A nanobody against a DprA winged helix domain protein

The starting design was a 113-residue nanobody directed at a DprA winged helix domain-containing protein from an unclassified Boseongicola. All structures and binding outcomes here came from modelling, and none was measured.

Target sequence: MDALDALEIATAYLRAAAPEFTVKDFSMNTGLNLDLATVTLDALASIGALEAGVGKGWDRSYVIKNRPSQRHGSF

Starting nanobody: QVQLQESGGGLVQPGGSLRLSCAASGTDVVLNSMGWYRQAPGKERELVASIFNVGIPTYAESVEGRFTISRDNVKNTLYLQMNSLKPEDTAMYYCRDYTRDSWGQGTQVTVSS

Residues are numbered sequentially along each chain, not by an antibody scheme. The nanobody lay across the target's helical stretch from D5 to A16 and a neighboring patch around N29. In CDR2, F52 rested against target I9, A12, Y13 and T30, while T58 met A12 and the backbone of Y59 bonded to R15. The binder's S33 and N53 both hydrogen-bonded to the backbone of target N29.

Framework R45 and CDR3 R96 formed salt bridges with target D5, and CDR3 residues Y98 and D101 reached target I9 and M1, respectively. Framework L47 met target E8, and framework E61 met target R71 and H72. Each variant was made from the best design at that point, called the template, and compared with it. Replacements always refer to the binder.

Variant 1. N53L+V54D changed adjacent CDR2 positions. N53 had lain against target N29 with a backbone-to-backbone hydrogen bond, and V54 had only grazed that residue. Predicted affinity was higher, and this became the template. L53 kept the backbone bond and added contact with target M28, while D54 remained at the margin. A backbone bond can survive a change of side chain, and leucine plausibly suited the nonpolar methionine, though neither replacement was tested alone.

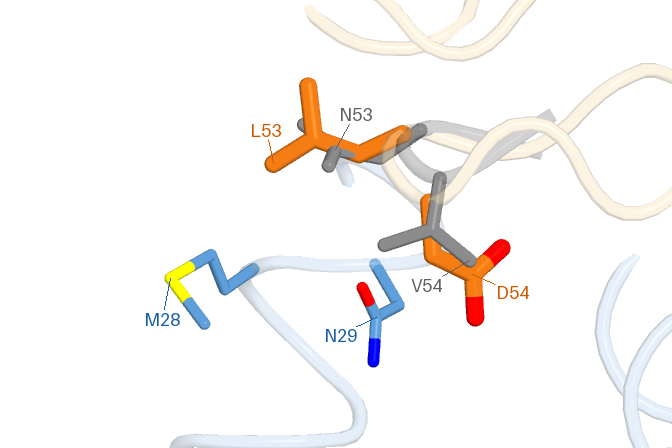
N53L+V54D beside target M28 and N29, with old side chains in gray, new ones in orange and target residues in blue. Each close-up shows one of several predicted models, with close polar atoms joined by dashes; the text goes by what most predictions agree on, which may be fewer bonds.

Variant 2. I56L+T99R altered CDR2 and CDR3, where I56 had brushed target A16 and T99 had brushed target G31. The pair was predicted to boost binding and was carried forward. L56 settled against target Y13 and A16, and R99 against G31, although L53 lost its contact with M28. Leucine branches farther from the backbone than isoleucine, and arginine is much longer than threonine, so both may have reached surface that their predecessors missed.

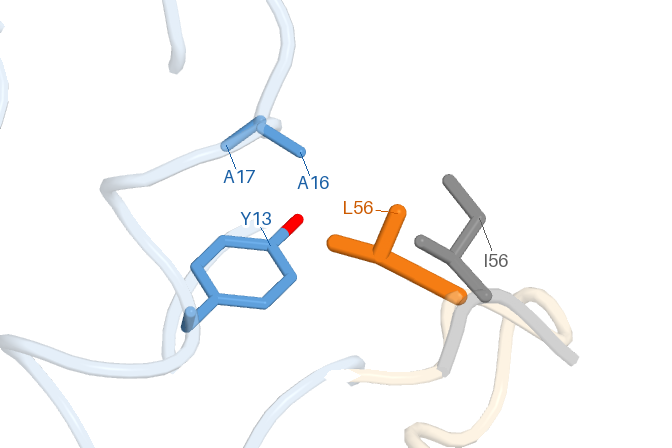
I56L with target Y13, A16 and A17.

Variant 3. V30N+Y98F replaced a CDR1 valine with no steady target contact and a CDR3 tyrosine that touched target M1 and I9. Predicted binding was essentially unchanged, so the template stayed. The binder's N30 made no steady contact either, and F98 kept I9 but let go of M1. Elsewhere, binder L47 gained contact with target I9, and binder T58 bonded to the backbone of target A12. The tyrosine hydroxyl appeared dispensable.

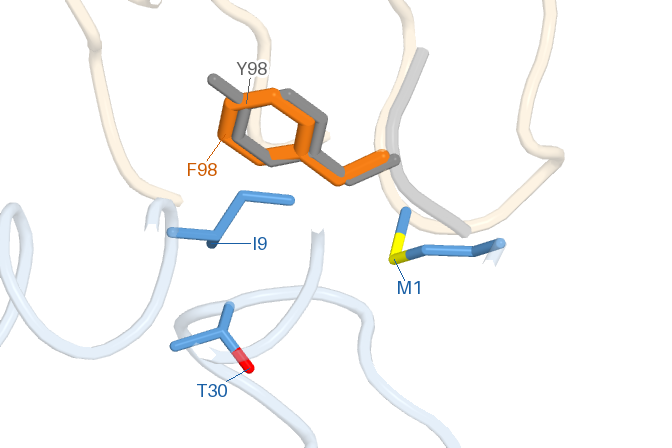
Y98F with target M1, I9 and T30.

Variant 4. F52L+R99F exchanged the CDR2 ring that touched target I9, A12, Y13, N29 and T30, along with the arginine beside target G31. Predicted affinity was far lower, and the variant was dropped. No reliable binding pose emerged. Leucine may have been too small to span the surface under F52, but the simultaneous change at position 99 left the cause uncertain.

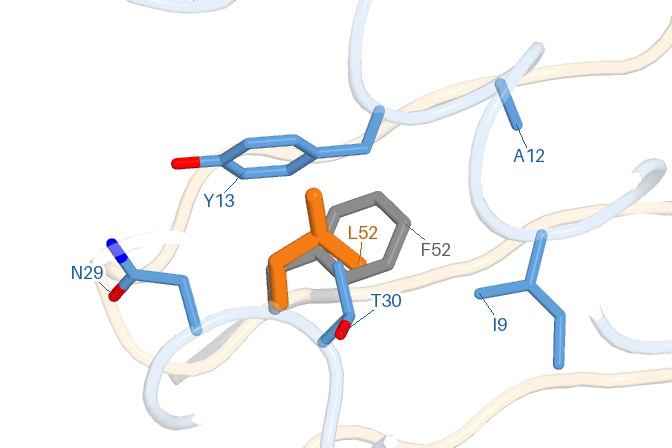
F52L laid onto the template's pose, with target I9, A12, Y13, N29 and T30.

Variant 5. S33I+D101A replaced two polar residues that bonded to the target's backbone. S33, in CDR1, had bonded to N29 and touched T30, and D101, in CDR3, had bonded to and rested against M1. The variant underperformed badly in silico and was discarded. It could not be placed on the target with confidence. Neither new side chain can form a hydrogen bond, and the branched isoleucine may also have crowded the space beside target T30.

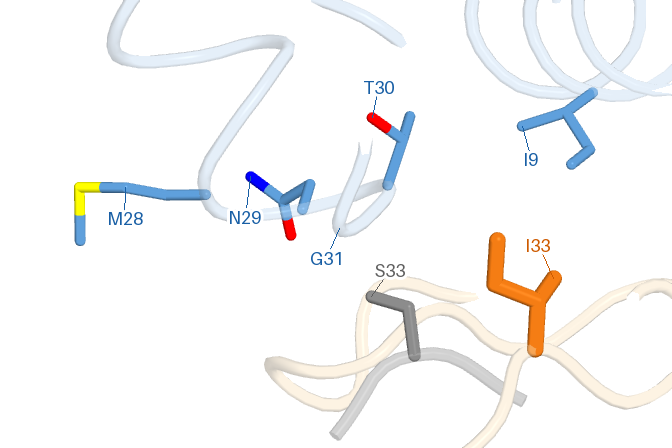
S33I with target I9, M28, N29, T30 and G31.

Variant 6. L53M+D54M put methionines at two CDR2 positions that both lay against target N29, with L53 also holding the backbone bond. Predicted binding was reduced, and the template was kept. M53 touched target M28 and N29 and still bonded to N29, but M54 found no steady partner. The pose shifted, with binder S33 and F52 leaving target T30 and binder R96 leaving target M1. Those losses probably outweighed the contact with M28 and the new contacts between S33 and target N29.

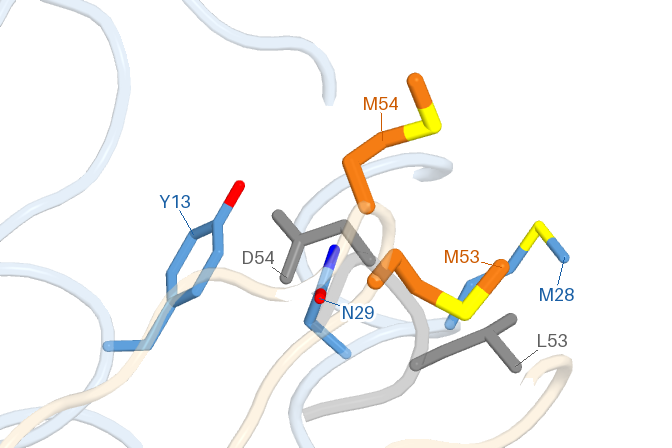
L53M+D54M with target Y13, M28 and N29.

Variant 7. S33D+R99A changed the serine at target N29 and T30 and the arginine at target G31. The pair was predicted to diminish binding sharply and was not kept. The model gave no dependable pose. Serine can donate a hydrogen bond to a backbone carbonyl, whereas a charged aspartate cannot and may be repelled by it. Alanine also lacked arginine's reach, so either replacement could have contributed.

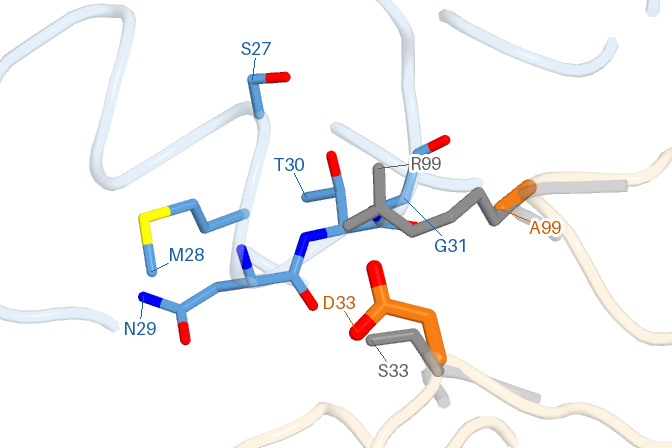
S33D+R99A laid onto the template's pose, with target S27, M28, N29, T30 and G31.

Variant 8. D54S+L56G+R99V shortened three side chains. D54 had touched target N29, L56 had covered Y13 and A16, and R99 had met G31. Predicted affinity was lower, leaving the template in place. S54 formed hydrogen bonds with target N29 and V99 still met G31, but G56 only skimmed A16. Binder F52 also lost target I9 and T30, and binder S33 slipped from T30 toward N29. The added polar contacts apparently did not make up for the lost nonpolar packing.

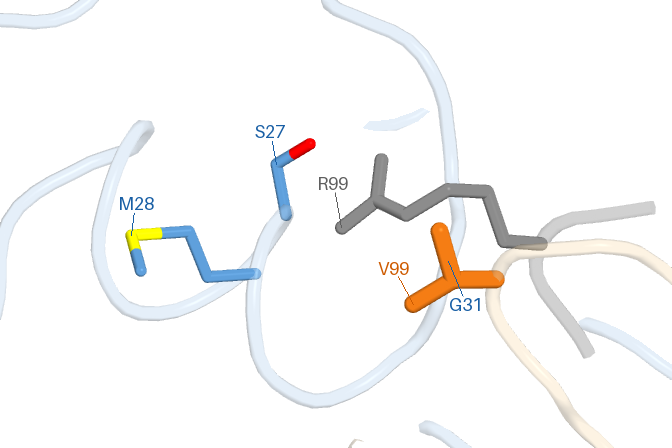
R99V with target S27, M28 and G31.

Variant 9. F52M+L53Q+Y59G replaced the central phenylalanine, the leucine against target N29, and the tyrosine whose backbone bonded to target R15. Predicted binding was greatly reduced, and all three were set aside. No trustworthy pose remained to inspect. As in variant 4, the loss of the ring at position 52 was a likely cause, although glycine at 59 could also have loosened the backbone that met R15.

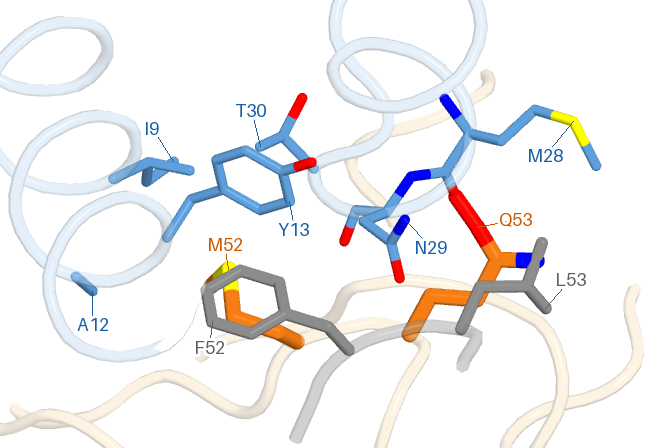
F52M+L53Q with target I9, A12, Y13, M28, N29 and T30.

Variant 10. N32D+T58V+Y98F touched all three CDRs. N32 had made no steady contact, T58 had rested on target A12, and Y98 on target M1 and I9. The combination outperformed the template in silico and took its place. V58 touched target R15 as well as A12, F98 kept I9 alone, and binder L53 regained target M28. D32 had no steady partner. Valine resembles threonine without the hydroxyl, which may have suited A12 and the hydrocarbon stem of R15. Since Y98F had been part of a neutral pair earlier, the other two replacements were likelier sources of the gain, but neither was isolated.

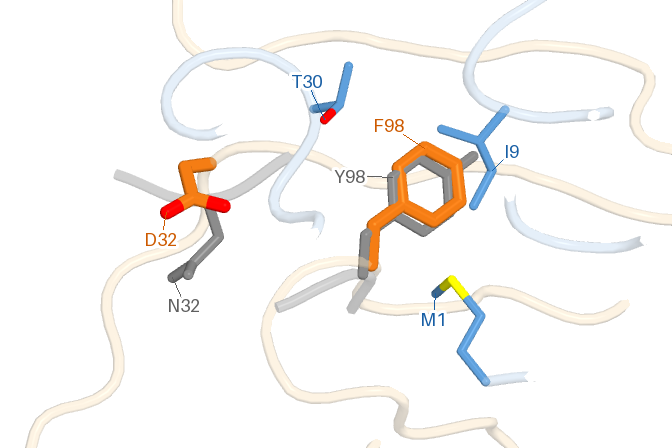
Y98F and N32D, with target M1, I9 and T30.

Variant 11. S33G+F52L+F98L trimmed the serine bonded to target N29, the ring over target A12, Y13, N29 and T30, and the ring on target I9. Predicted affinity fell steeply, and the template stood. The variant had no convincing pose. Removing two aromatic rings and a hydroxyl together probably left the middle of the interface underfilled.

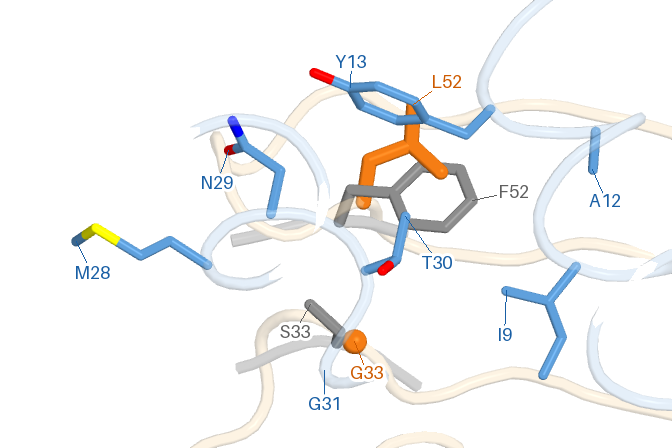
F52L and S33G laid onto the template's pose, with target I9, A12, Y13, M28, N29, T30 and G31.

Variant 12. D101Y alone replaced the aspartate that touched target M1 and bonded to its backbone. This was predicted to diminish binding severely and was rejected. Y101 made no steady contact. Farther away, binder S33 and F52 lost target T30, and the bond from binder L53 to target N29 was no longer backbone-to-backbone. The carboxylate seemed to anchor the start of the target chain and help seat the whole binder, consistent with variant 5.

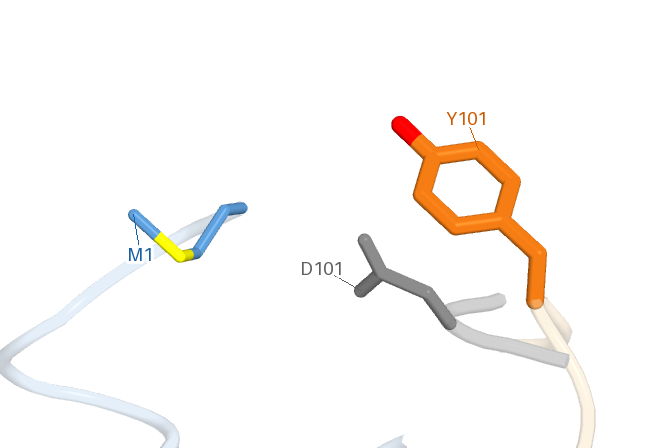
D101Y with target M1.

Variant 13. S33G alone removed the side chain that bonded to the backbone of target N29 and touched T30. Predicted binding was much reduced, and serine was retained. G33 made only glancing contact with target M28 and N29. Binder L47 and L53 lost their backbone bonds to target E8 and N29, and binder R96 lost target M1. The small hydroxyl evidently helped hold the interface in register, and this replacement could by itself have accounted for variant 11.

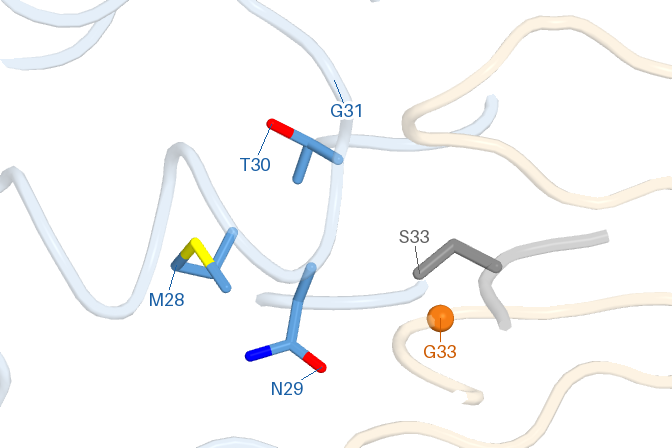
S33G with target M28, N29, T30 and G31.

Variant 14. Y59P+R99V changed the tyrosine whose backbone bonded to target R15 and the arginine that, in this template, touched target G31 and bonded to the backbone of M28. The variant underperformed in silico and went no further. P59 preserved the bond to R15, but V99 lost the bond to M28 and scarcely reached G31. Binder L53 also lost target M28. The contacts pointed to the shorter, nonpolar side chain at 99, though an effect of proline could not be excluded.

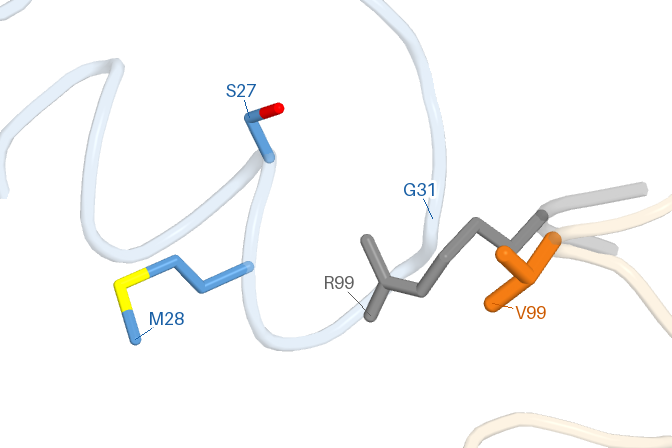
R99V with target S27, M28 and G31.

Variant 15. R96P replaced the CDR3 arginine that lay against target M1 and D5 and formed a salt bridge with D5. Predicted affinity was far lower, so arginine stayed. The model settled on no credible pose. Proline removed the positive charge facing D5 and may also have distorted the base of CDR3, and the two effects could not be separated.

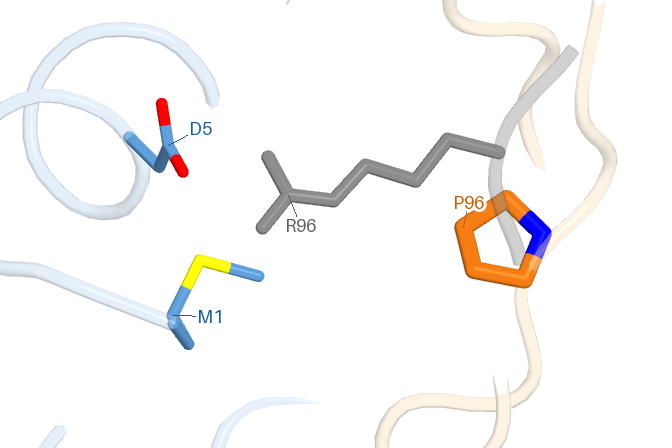
R96P with target M1 and D5.

Variant 16. P57K replaced a CDR2 proline that had no steady target contact. Predicted binding was improved, and the replacement was adopted. K57 made no steady contact either, but binder D54 gained a hydrogen bond to target Y13 and contacts with Y13 and N29. The effect was presumably indirect, with the removal of proline letting the loop bring D54 into place.

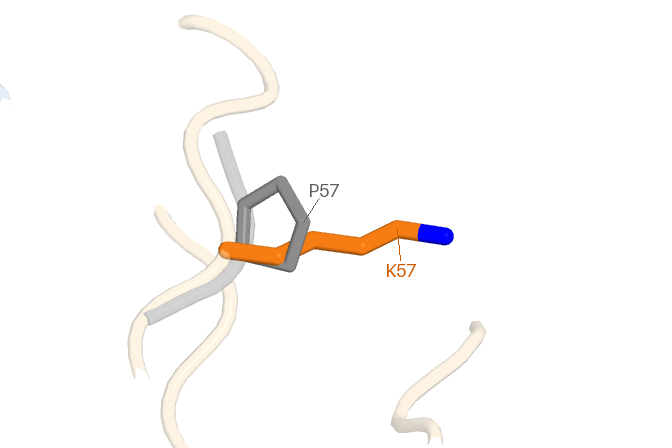
P57K, with no target residue near enough to be drawn.

Variant 16 was the best design overall, with a confidently modelled interface and far higher predicted affinity than the start. It carried N32D+N53L+V54D+I56L+P57K+T58V+Y98F+T99R.

Final nanobody: QVQLQESGGGLVQPGGSLRLSCAASGTDVVLDSMGWYRQAPGKERELVASIFLDGLKVYAESVEGRFTISRDNVKNTLYLQMNSLKPEDTAMYYCRDFRRDSWGQGTQVTVSS

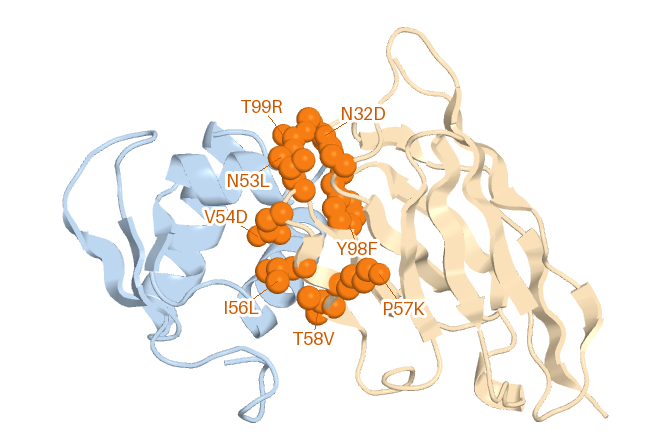
The final complex, with the target in pale blue, the binder in pale orange and side chains that differ from the start as orange spheres.

The predictions favored a nonpolar center held in place by polar anchors. The center was an aromatic ring at binder position 52, spanning target I9, A12, Y13, N29 and T30. Around it, the best design had leucine at 53 for target M28, leucine at 56 for Y13, A16 and A17, valine at 58 for A12 and R15, and an aromatic at 98 for I9. These preferences came from combined replacements and were less certain individually.

Single replacements gave the clearest support to three anchors: a small serine at 33 for the backbone of target N29, arginine at 96 for D5, and aspartate at 101 for the backbone of M1. The favored design also had arginine at 99 reaching target M28 and G31, and aspartate at 54 bonding to Y13, with lysine preferred over proline at nearby 57. Binder R45 added a salt bridge to target D5, and the backbones of binder L47, L53 and Y59 bonded to target E8, N29 and R15.

The predictions argued against disturbing the three anchors, giving up the ring at 52, stripping the side chain from 56 or putting a nonpolar residue at 99. They also disfavored changes that drew binder S33 and F52 away from target T30, even when those changes added hydrogen bonds to N29.